Designing a nanobody against a PqqD family protein

The target is a PqqD family protein from Sphingomonadales: MKQIANDRKITKSGNHVETLVDDEIVLMHIDSGKFFSLSETSRRMWELLGEHDTLPSLVDAMAAEYEVKRGQCEAELTSVLLDLQERTLVTVS

The starting nanobody, numbered sequentially along its chain: DVQLQASGGGSVQAGGSLRLSCVASQNLSRFINLGWYRQVPGSQRERVALISNASISYAGSVEGRFTISRDNAKNSIYLQMNNLKPEDSAVYYCRADNFQGYWGQGTQVTVSS

In silico complex, binder last:
């Protein structure tokens, strides 16, 4: 599985429009018009990206908020962030 | 990789009860949030009950009548619906969330007056 290096900056790409549907964030990619929905817990991660721009910082915050094991949180968040990167909704620099 | 199978819907007279079941293909401890939603045609889905870690919450319209529960040994969550009203008629969906969201296929509940 791909990884995100701990010192890389993770930021929202800005190439999207956001709206709320059923308490989820639905992202529409401006260029493709394709939609991607973030679950309630991933919506929370999305909101925290402005305050936490590295994987370790984001994982620490999310694991504490949801009282989950850090290793599981890191694995699950990495998967979501890589999917968002593939869809050009976040950048990892 | 995660599948949710909802069942237990059906037709019932107002004042009656139904129990919905949702079986997950994986251990429930993997999920942060487990819940039940409902949808009537033309509306967005409404969350009716949620288990988030140890906390349970309900939509105001169902509080006191619906009870969400879980059985970790059976990988199942349940929605006990008592004192059903016609406005409770909807397709009910279970949902599991661990930073990725999963939906069941829905089960129809119809309450006739």
């Amino acid at each position: 599985m791909k990884q995100i290096a701990n010192d890389r900056k993770i930021t929202k790409s800005g190439n999207h429009v956001e709206t709320l549907v059923d308490d989820e964030i639905v992202l529409m990619h401006i260029d493709s018009g394709k939609f991607f929905s973030l679950s309630e817990t991933s919506r929370r991660m999305w909101e925290l990206l402005g305050e936490h721009d590295t994987l370790p910082s984001l994982v620490d915050a999310m694991a504490a908020e949801y009282e989950v094991k850090r290793g599981q949180c890191e694995a699950e968040l990495t998967s979501v962030l890589l999917d968002l990167q593939e869809r050009t909704l976040v950048t990892v620099s | 990789d995660v599948q949710l199978q909802a069942s237990g819907g059906g037709s019932v007279q107002a004042g009656g009860s139904l129990r919905l079941s949702c079986v997950a293909s994986q251990n429930l401890s993997r999920f942060i949030n487990l819940g039940w939603y409902r949808q009537v045609p033309g509306s967005q889905r409404e969350r009716v009950a949620l288990i988030s870690n140890a906390s349970i919450s309900y939509a105001g319209s169902v509080e006191g009548r619906f009870t969400i529960s879980r059985d970790n040994a059976k990988n199942s969550i349940y929605l006990q619906m008592n004192n059903l009203k016609p406005e409770d008629s909807a397709v009910y969906y279970c949902r599991a969330d661990n930073f990725q969201g999963y939906w069941g296929q829905g089960t129809q509940v119809t309450v006739s007056s």

All structures and effects described here come from computation, and none has been measured in an experiment.

Problem. The binder's Asn98, in CDR3, hydrogen-bonds to the target's Glu76. What does N98R do?

Solution. The mutant is predicted to destabilize the complex greatly, and no reliable binding pose emerges. Arginine might seem a natural partner for glutamate, but it is probably too long for the space asparagine occupies.

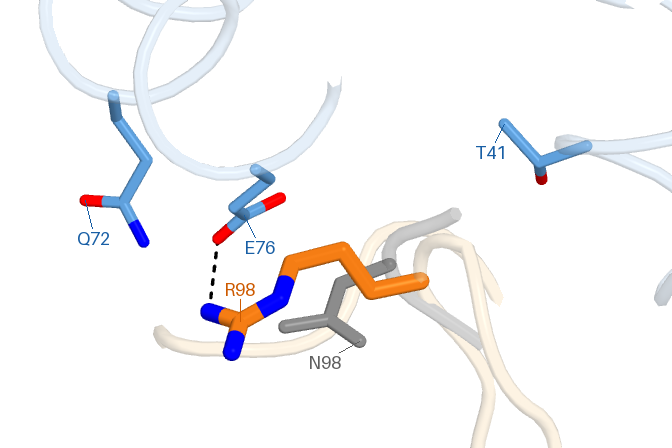
N98R near the target's Thr41, Gln72 and Glu76, with the old side chain gray, the new one orange and target residues blue. Only one of the repeated predictions is pictured each time, with dashes for its possible hydrogen bonds; the text goes by what most predictions agree on, which may be fewer bonds.

Problem. Next door in CDR3, Asp97 hydrogen-bonds to the target's Ser39 and Thr41 and to the backbone of Glu40 and Thr41, while also resting against Thr41. How does D97G fare?

Solution. It is computed to be highly unfavorable, with no dependable pose. Aspartate probably anchors the loop at the start of a target helix, where backbone NH groups welcome a negative charge. Glycine has no side chain to offer them.

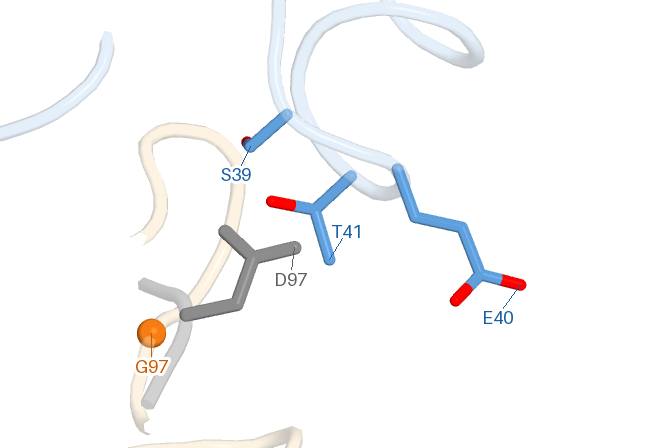
D97G laid onto the earlier design's pose, beside the target's Ser39, Glu40 and Thr41.

Problem. Gln100, also in the binder's CDR3, hydrogen-bonds to the target's Glu76 and lies against Val80. What follows from Q100H?

Solution. This edit is predicted to stabilize the complex, and the mutant becomes the running best. His100 gives up Glu76, hydrogen-bonds to Asp83 instead and packs against Ser79 and Val80. The binder's Phe99 also picks up the target's Ser42 and Val80. A flat, polar ring seems well suited to lying on this helix while reaching an acidic side chain.

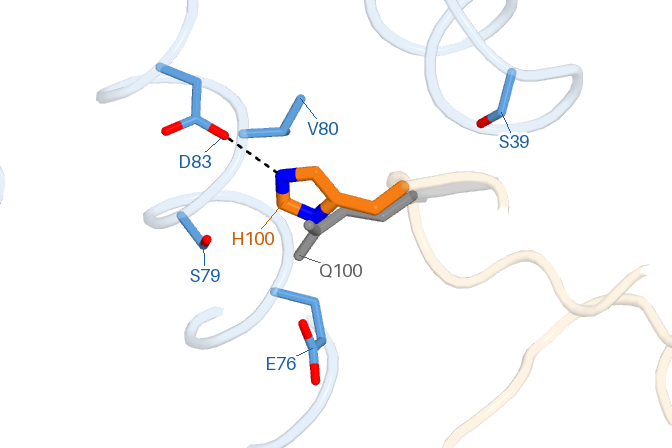
Q100H with the target's Ser39, Glu76, Ser79, Val80 and Asp83.

Problem. The binder's Leu34, in CDR1, has no persistent target contact, while Asn53, in CDR2, hydrogen-bonds to the side chain and backbone of the target's Glu67. What happens with L34F and N53R together?

Solution. The pair is computed to be favorable, and both edits join the running best. Phe34 still makes no lasting contact, and Arg53 packs against Glu67 without the old hydrogen bonds. Elsewhere, the binder's Asn33, Leu50 and Phe99 gain contacts with the target's Thr41, Glu40 and Met45, respectively. Arginine may complement the acidic surface, or phenylalanine may adjust the loops from within, but neither edit can be credited alone.

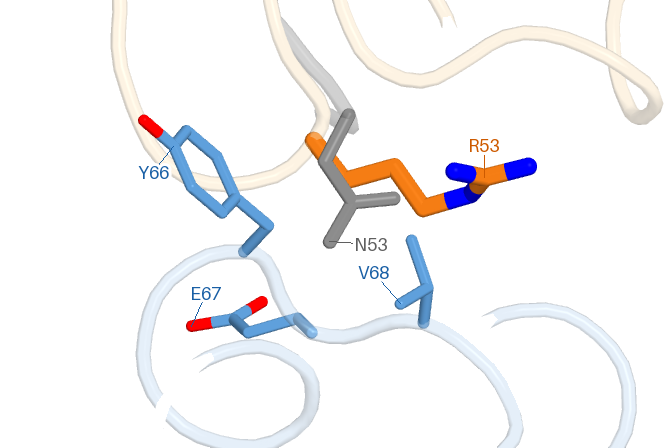
N53R beside the target's Tyr66, Glu67 and Val68.

Problem. In the binder's CDR1, Ser29 makes a backbone hydrogen bond to the target's Gln72. Does S29D change anything?

Solution. The predicted stability is about the same, so the running best keeps serine. Asp29 makes the same bond, which presumably depends little on the side chain.

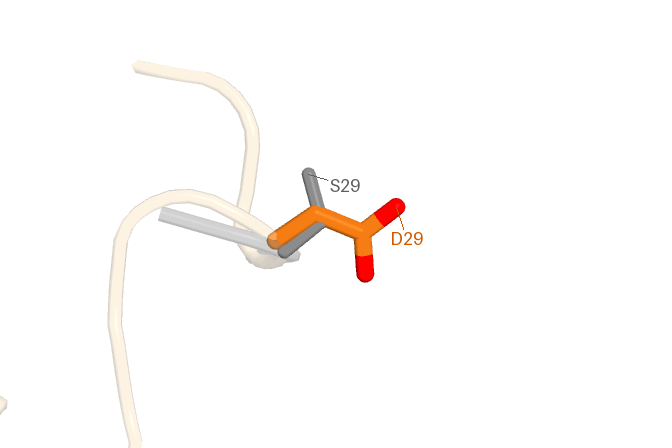
S29D, with no target residue close enough to be drawn.

Problem. The binder's Arg53 rests against the target's Glu67. What is the effect of R53L?

Solution. A large destabilization is predicted, and the mutant finds no trustworthy pose. Leucine has neither arginine's charge nor asparagine's ability to hydrogen-bond, which likely makes it a poor neighbor for glutamate.

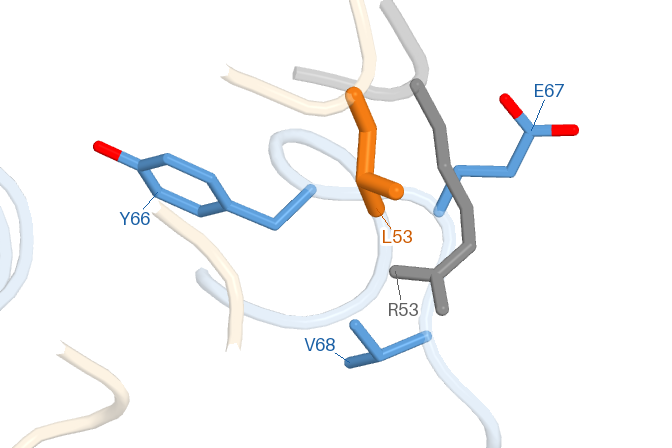
R53L near the target's Tyr66, Glu67 and Val68.

Problem. The binder's Phe31, in CDR1, only grazes the target's Gln72. Phe99 sits among the target's Thr41, Ser42, Met45, Met62, Cys73, Glu76, Leu77 and Val80, with backbone hydrogen bonds to Ser39, Thr41 and Ser42. What comes of combining F31P and F99Y?

Solution. Together they are computed to be very unfavorable, leaving the pose uncertain. Tyrosine may push a hydroxyl into a largely nonpolar pocket, or proline may distort CDR1. This mutant cannot separate the two explanations.

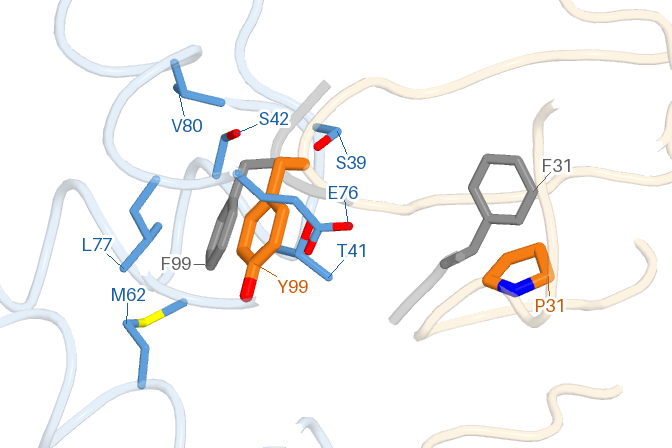
F99Y and F31P, with the target's Ser39, Thr41, Ser42, Met62, Glu76, Leu77 and Val80.

Problem. Consider again the binder's Arg53, lying against the target's Glu67. How does R53I compare?

Solution. It is predicted to destabilize the complex severely. Ile53 still touches Glu67, but the binder's Asn33 loses the target's Thr41, and Phe99 loses Ser42 and Met45. As with leucine, a nonpolar group beside the acid seems a poor match, and here it may shift the whole binder.

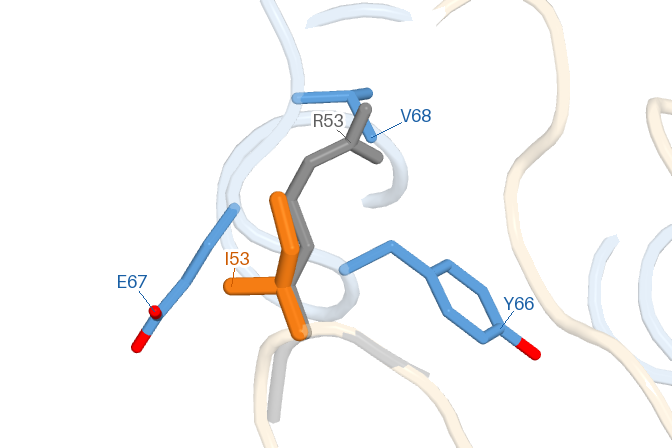
R53I alongside the target's Tyr66, Glu67 and Val68.

Problem. In the binder's CDR3, Arg95 forms a salt bridge with the target's Glu24 and touches Ser39, while Asp97 hydrogen-bonds to the stretch from Ser39 to Thr41. What do R95Q and D97E do together?

Solution. The combination is computed to be strongly unfavorable, and no convincing pose remains. Glutamine cannot form the salt bridge, and glutamate keeps aspartate's charge but carries it farther out. Either could account for the loss.

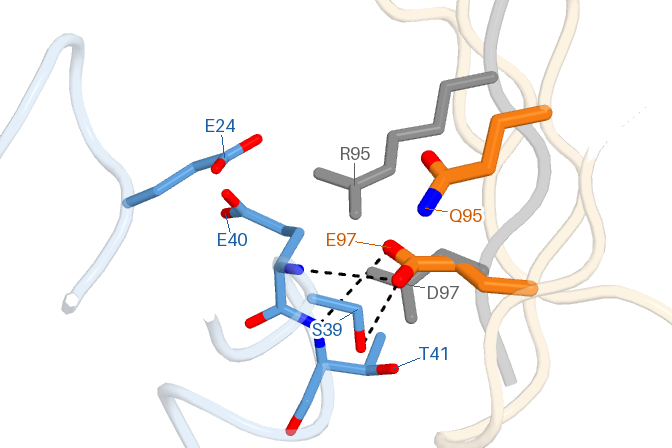
D97E and R95Q with the target's Glu24, Ser39, Glu40 and Thr41.

Problem. Asn33, in the binder's CDR1, packs against the target's Thr41. What should we expect of N33H?

Solution. The mutant is predicted to destabilize the complex. Yet His33 keeps Thr41 and adds Tyr66, and the binder's Arg95 gains packing against the target's Glu24. The contacts do not explain the result, though the ring may be an awkward fit.

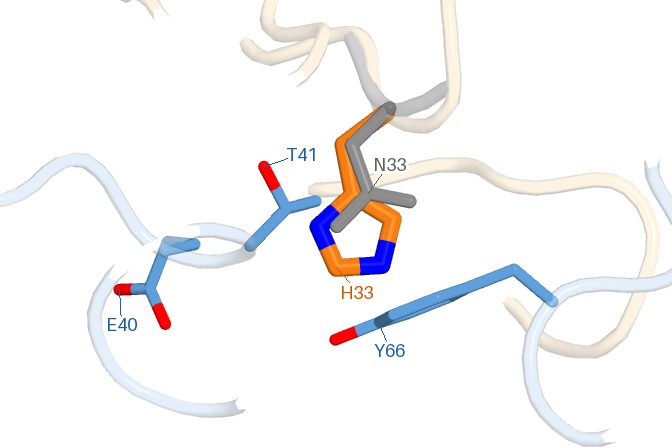
N33H near the target's Glu40, Thr41 and Tyr66.

Problem. The binder's Ala54, in CDR2, touches the target's Glu67. Where does A54V leave the design?

Solution. The edit is computed to be roughly neutral and is not kept. Val54 touches the same glutamate, while the binder's Phe99 loses the target's Met45. The added bulk apparently finds nothing useful to fill.

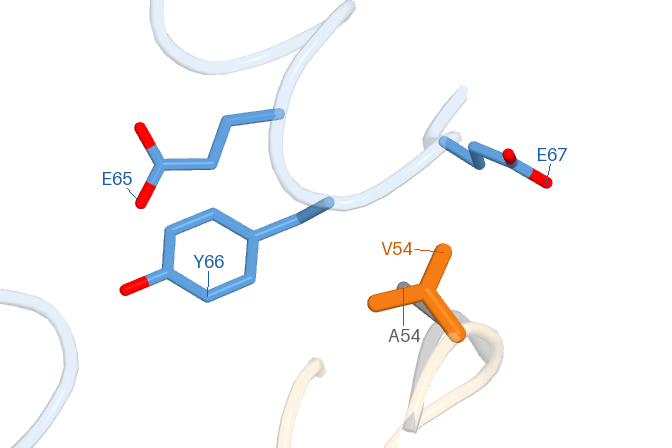
A54V beside the target's Glu65, Tyr66 and Glu67.

Problem. The binder's Phe99 reaches into the target pocket lined by Met45, Met62, Cys73 and Leu77. What does F99L do?

Solution. It is computed to be unfavorable. Leu99 keeps the backbone hydrogen bonds and still touches Thr41, Ser42, Glu76, Leu77 and Val80, but loses Met45, Met62 and Cys73. Leucine is suitably hydrophobic and probably just too short to fill the pocket.

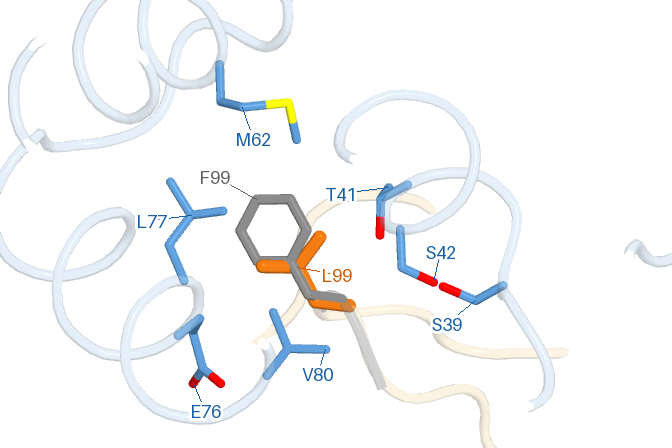
F99L among the target's Ser39, Thr41, Ser42, Met62, Glu76, Leu77 and Val80.

Problem. The binder's Asp97 hydrogen-bonds to the target's Ser39, Glu40 and Thr41. What is the result of D97S?

Solution. Serine is predicted to destabilize the complex sharply, with no pose that can be trusted. A short, neutral hydroxyl probably cannot reproduce the network made by aspartate's carboxylate.

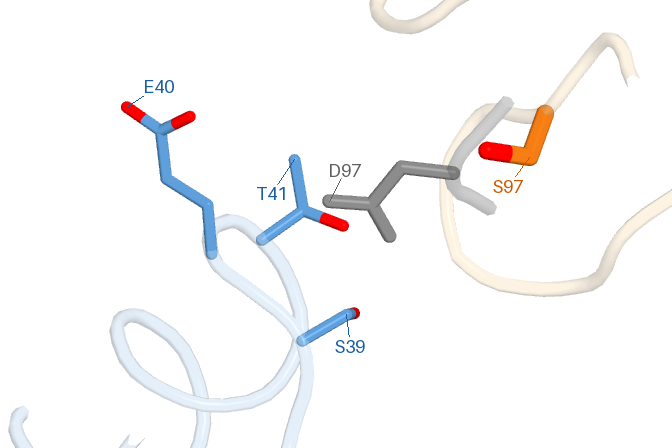
D97S next to the target's Ser39, Glu40 and Thr41.

Problem. Position 33 of the binder still holds asparagine, against the target's Thr41. How does N33V fare?

Solution. Valine is predicted to stabilize the complex and enters the running best. Val33 packs against Thr41 and Tyr66, just as histidine does, so the list of partners cannot explain the difference. A compact, nonpolar side chain likely fits the threonine methyl and tyrosine ring better than either polar residue.

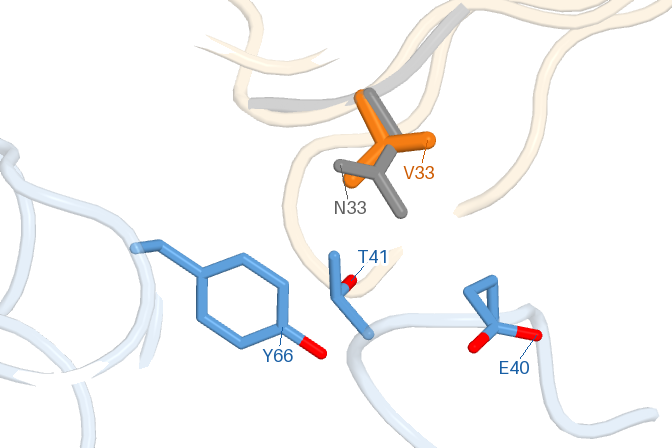
N33V with the target's Glu40, Thr41 and Tyr66.

Problem. With Val33 in place, the binder's Asp97 retains its hydrogen bonds to the target's Ser39, Glu40 and Thr41. What does D97G do in this setting?

Solution. Once more it is computed to be highly unfavorable and yields no reliable pose. The gains made elsewhere apparently cannot make up for this anchor.

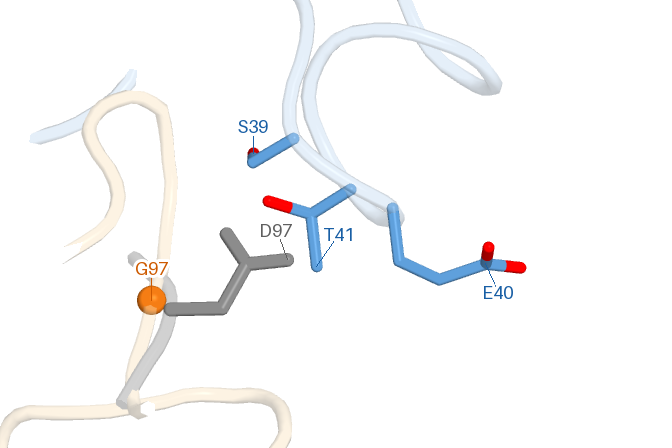
D97G placed on the earlier design's pose, near the target's Ser39, Glu40 and Thr41.

Problem. The binder's Phe99 spans the target's pocket, from Thr41 and Ser42 to Met45, Met62 and Cys73. What happens with F99I?

Solution. The edit is predicted to destabilize the complex greatly. Ile99 keeps the backbone hydrogen bonds but packs only against Ser42, Glu76, Leu77 and Val80. The binder's Asn98 also loses its bond to the target's Glu76, and His100 loses contact with Phe36 and Ser79. Isoleucine is short like leucine, and its branch near the backbone may additionally disturb the loop.

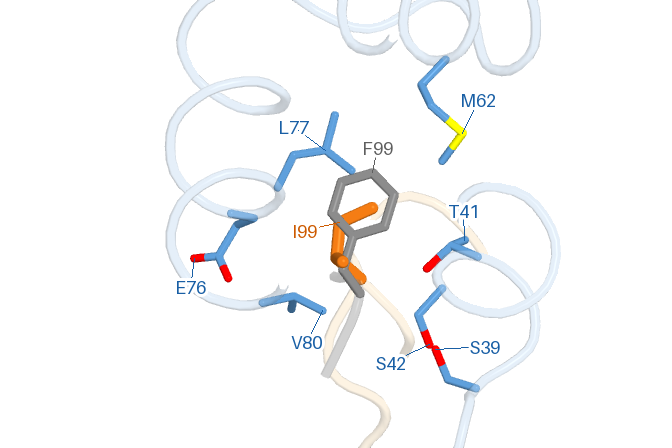
F99I among the target's Ser39, Thr41, Ser42, Met62, Glu76, Leu77 and Val80.

Problem. The target's Met45, Met62 and Leu77 are among the nonpolar partners of the binder's Phe99. What is the effect of F99M?

Solution. Little change in stability is computed, and phenylalanine stays. Met99 keeps the backbone hydrogen bonds and packs against Thr41, Met62, Glu76, Leu77 and Val80, though not Ser42, Met45 or Cys73. Unlike leucine and isoleucine it reaches Met62, which suggests that depth matters more than aromaticity.

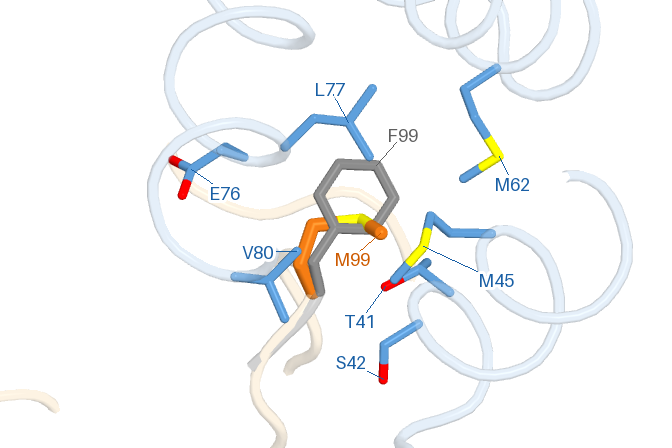
F99M with the target's Thr41, Ser42, Met45, Met62, Glu76, Leu77 and Val80.

The best design overall carries N33V, L34F, N53R and Q100H, and is predicted to form a much more stable complex than the starting nanobody: DVQLQASGGGSVQAGGSLRLSCVASQNLSRFIVFGWYRQVPGSQRERVALISRASISYAGSVEGRFTISRDNAKNSIYLQMNNLKPEDSAVYYCRADNFHGYWGQGTQVTVSS

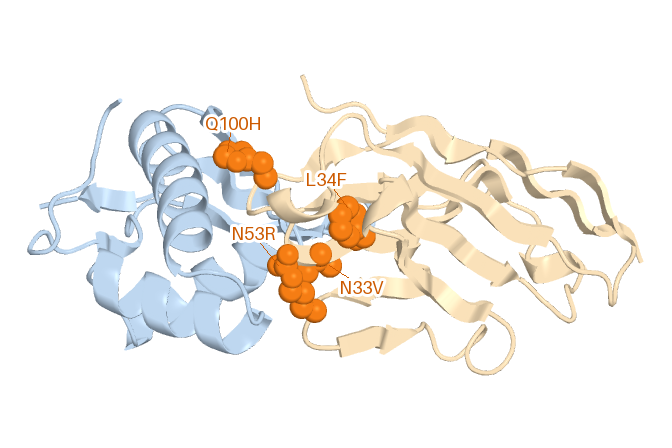
The final complex, with the target pale blue, the binder pale orange and the side chains that differ from the start as orange spheres.

The predictions favor a binder whose CDR3 carries the interface. They favor aspartate at 97 for the target's Ser39 to Thr41, asparagine at 98 for Glu76, and a hydrophobic side chain at 99 that reaches Met62, either phenylalanine or methionine. Histidine at 100 suits the target's Val80 and Asp83. The binder's Arg95 and framework Arg47 form salt bridges with the target's Glu24 and Glu40, although neither is tested alone.

Around this core, the predictions favor compact nonpolar packing against the target's Thr41 and Tyr66, supplied by the binder's Ile32 and Val33, and a polar or positive residue at 53 beside the target's Glu67. Binder positions 29 and 54 tolerate the edits tried without gaining from them. The choices to avoid, by these predictions, are glycine or serine at 97, arginine at 98, histidine at 33, and leucine or isoleucine at either 53 or 99.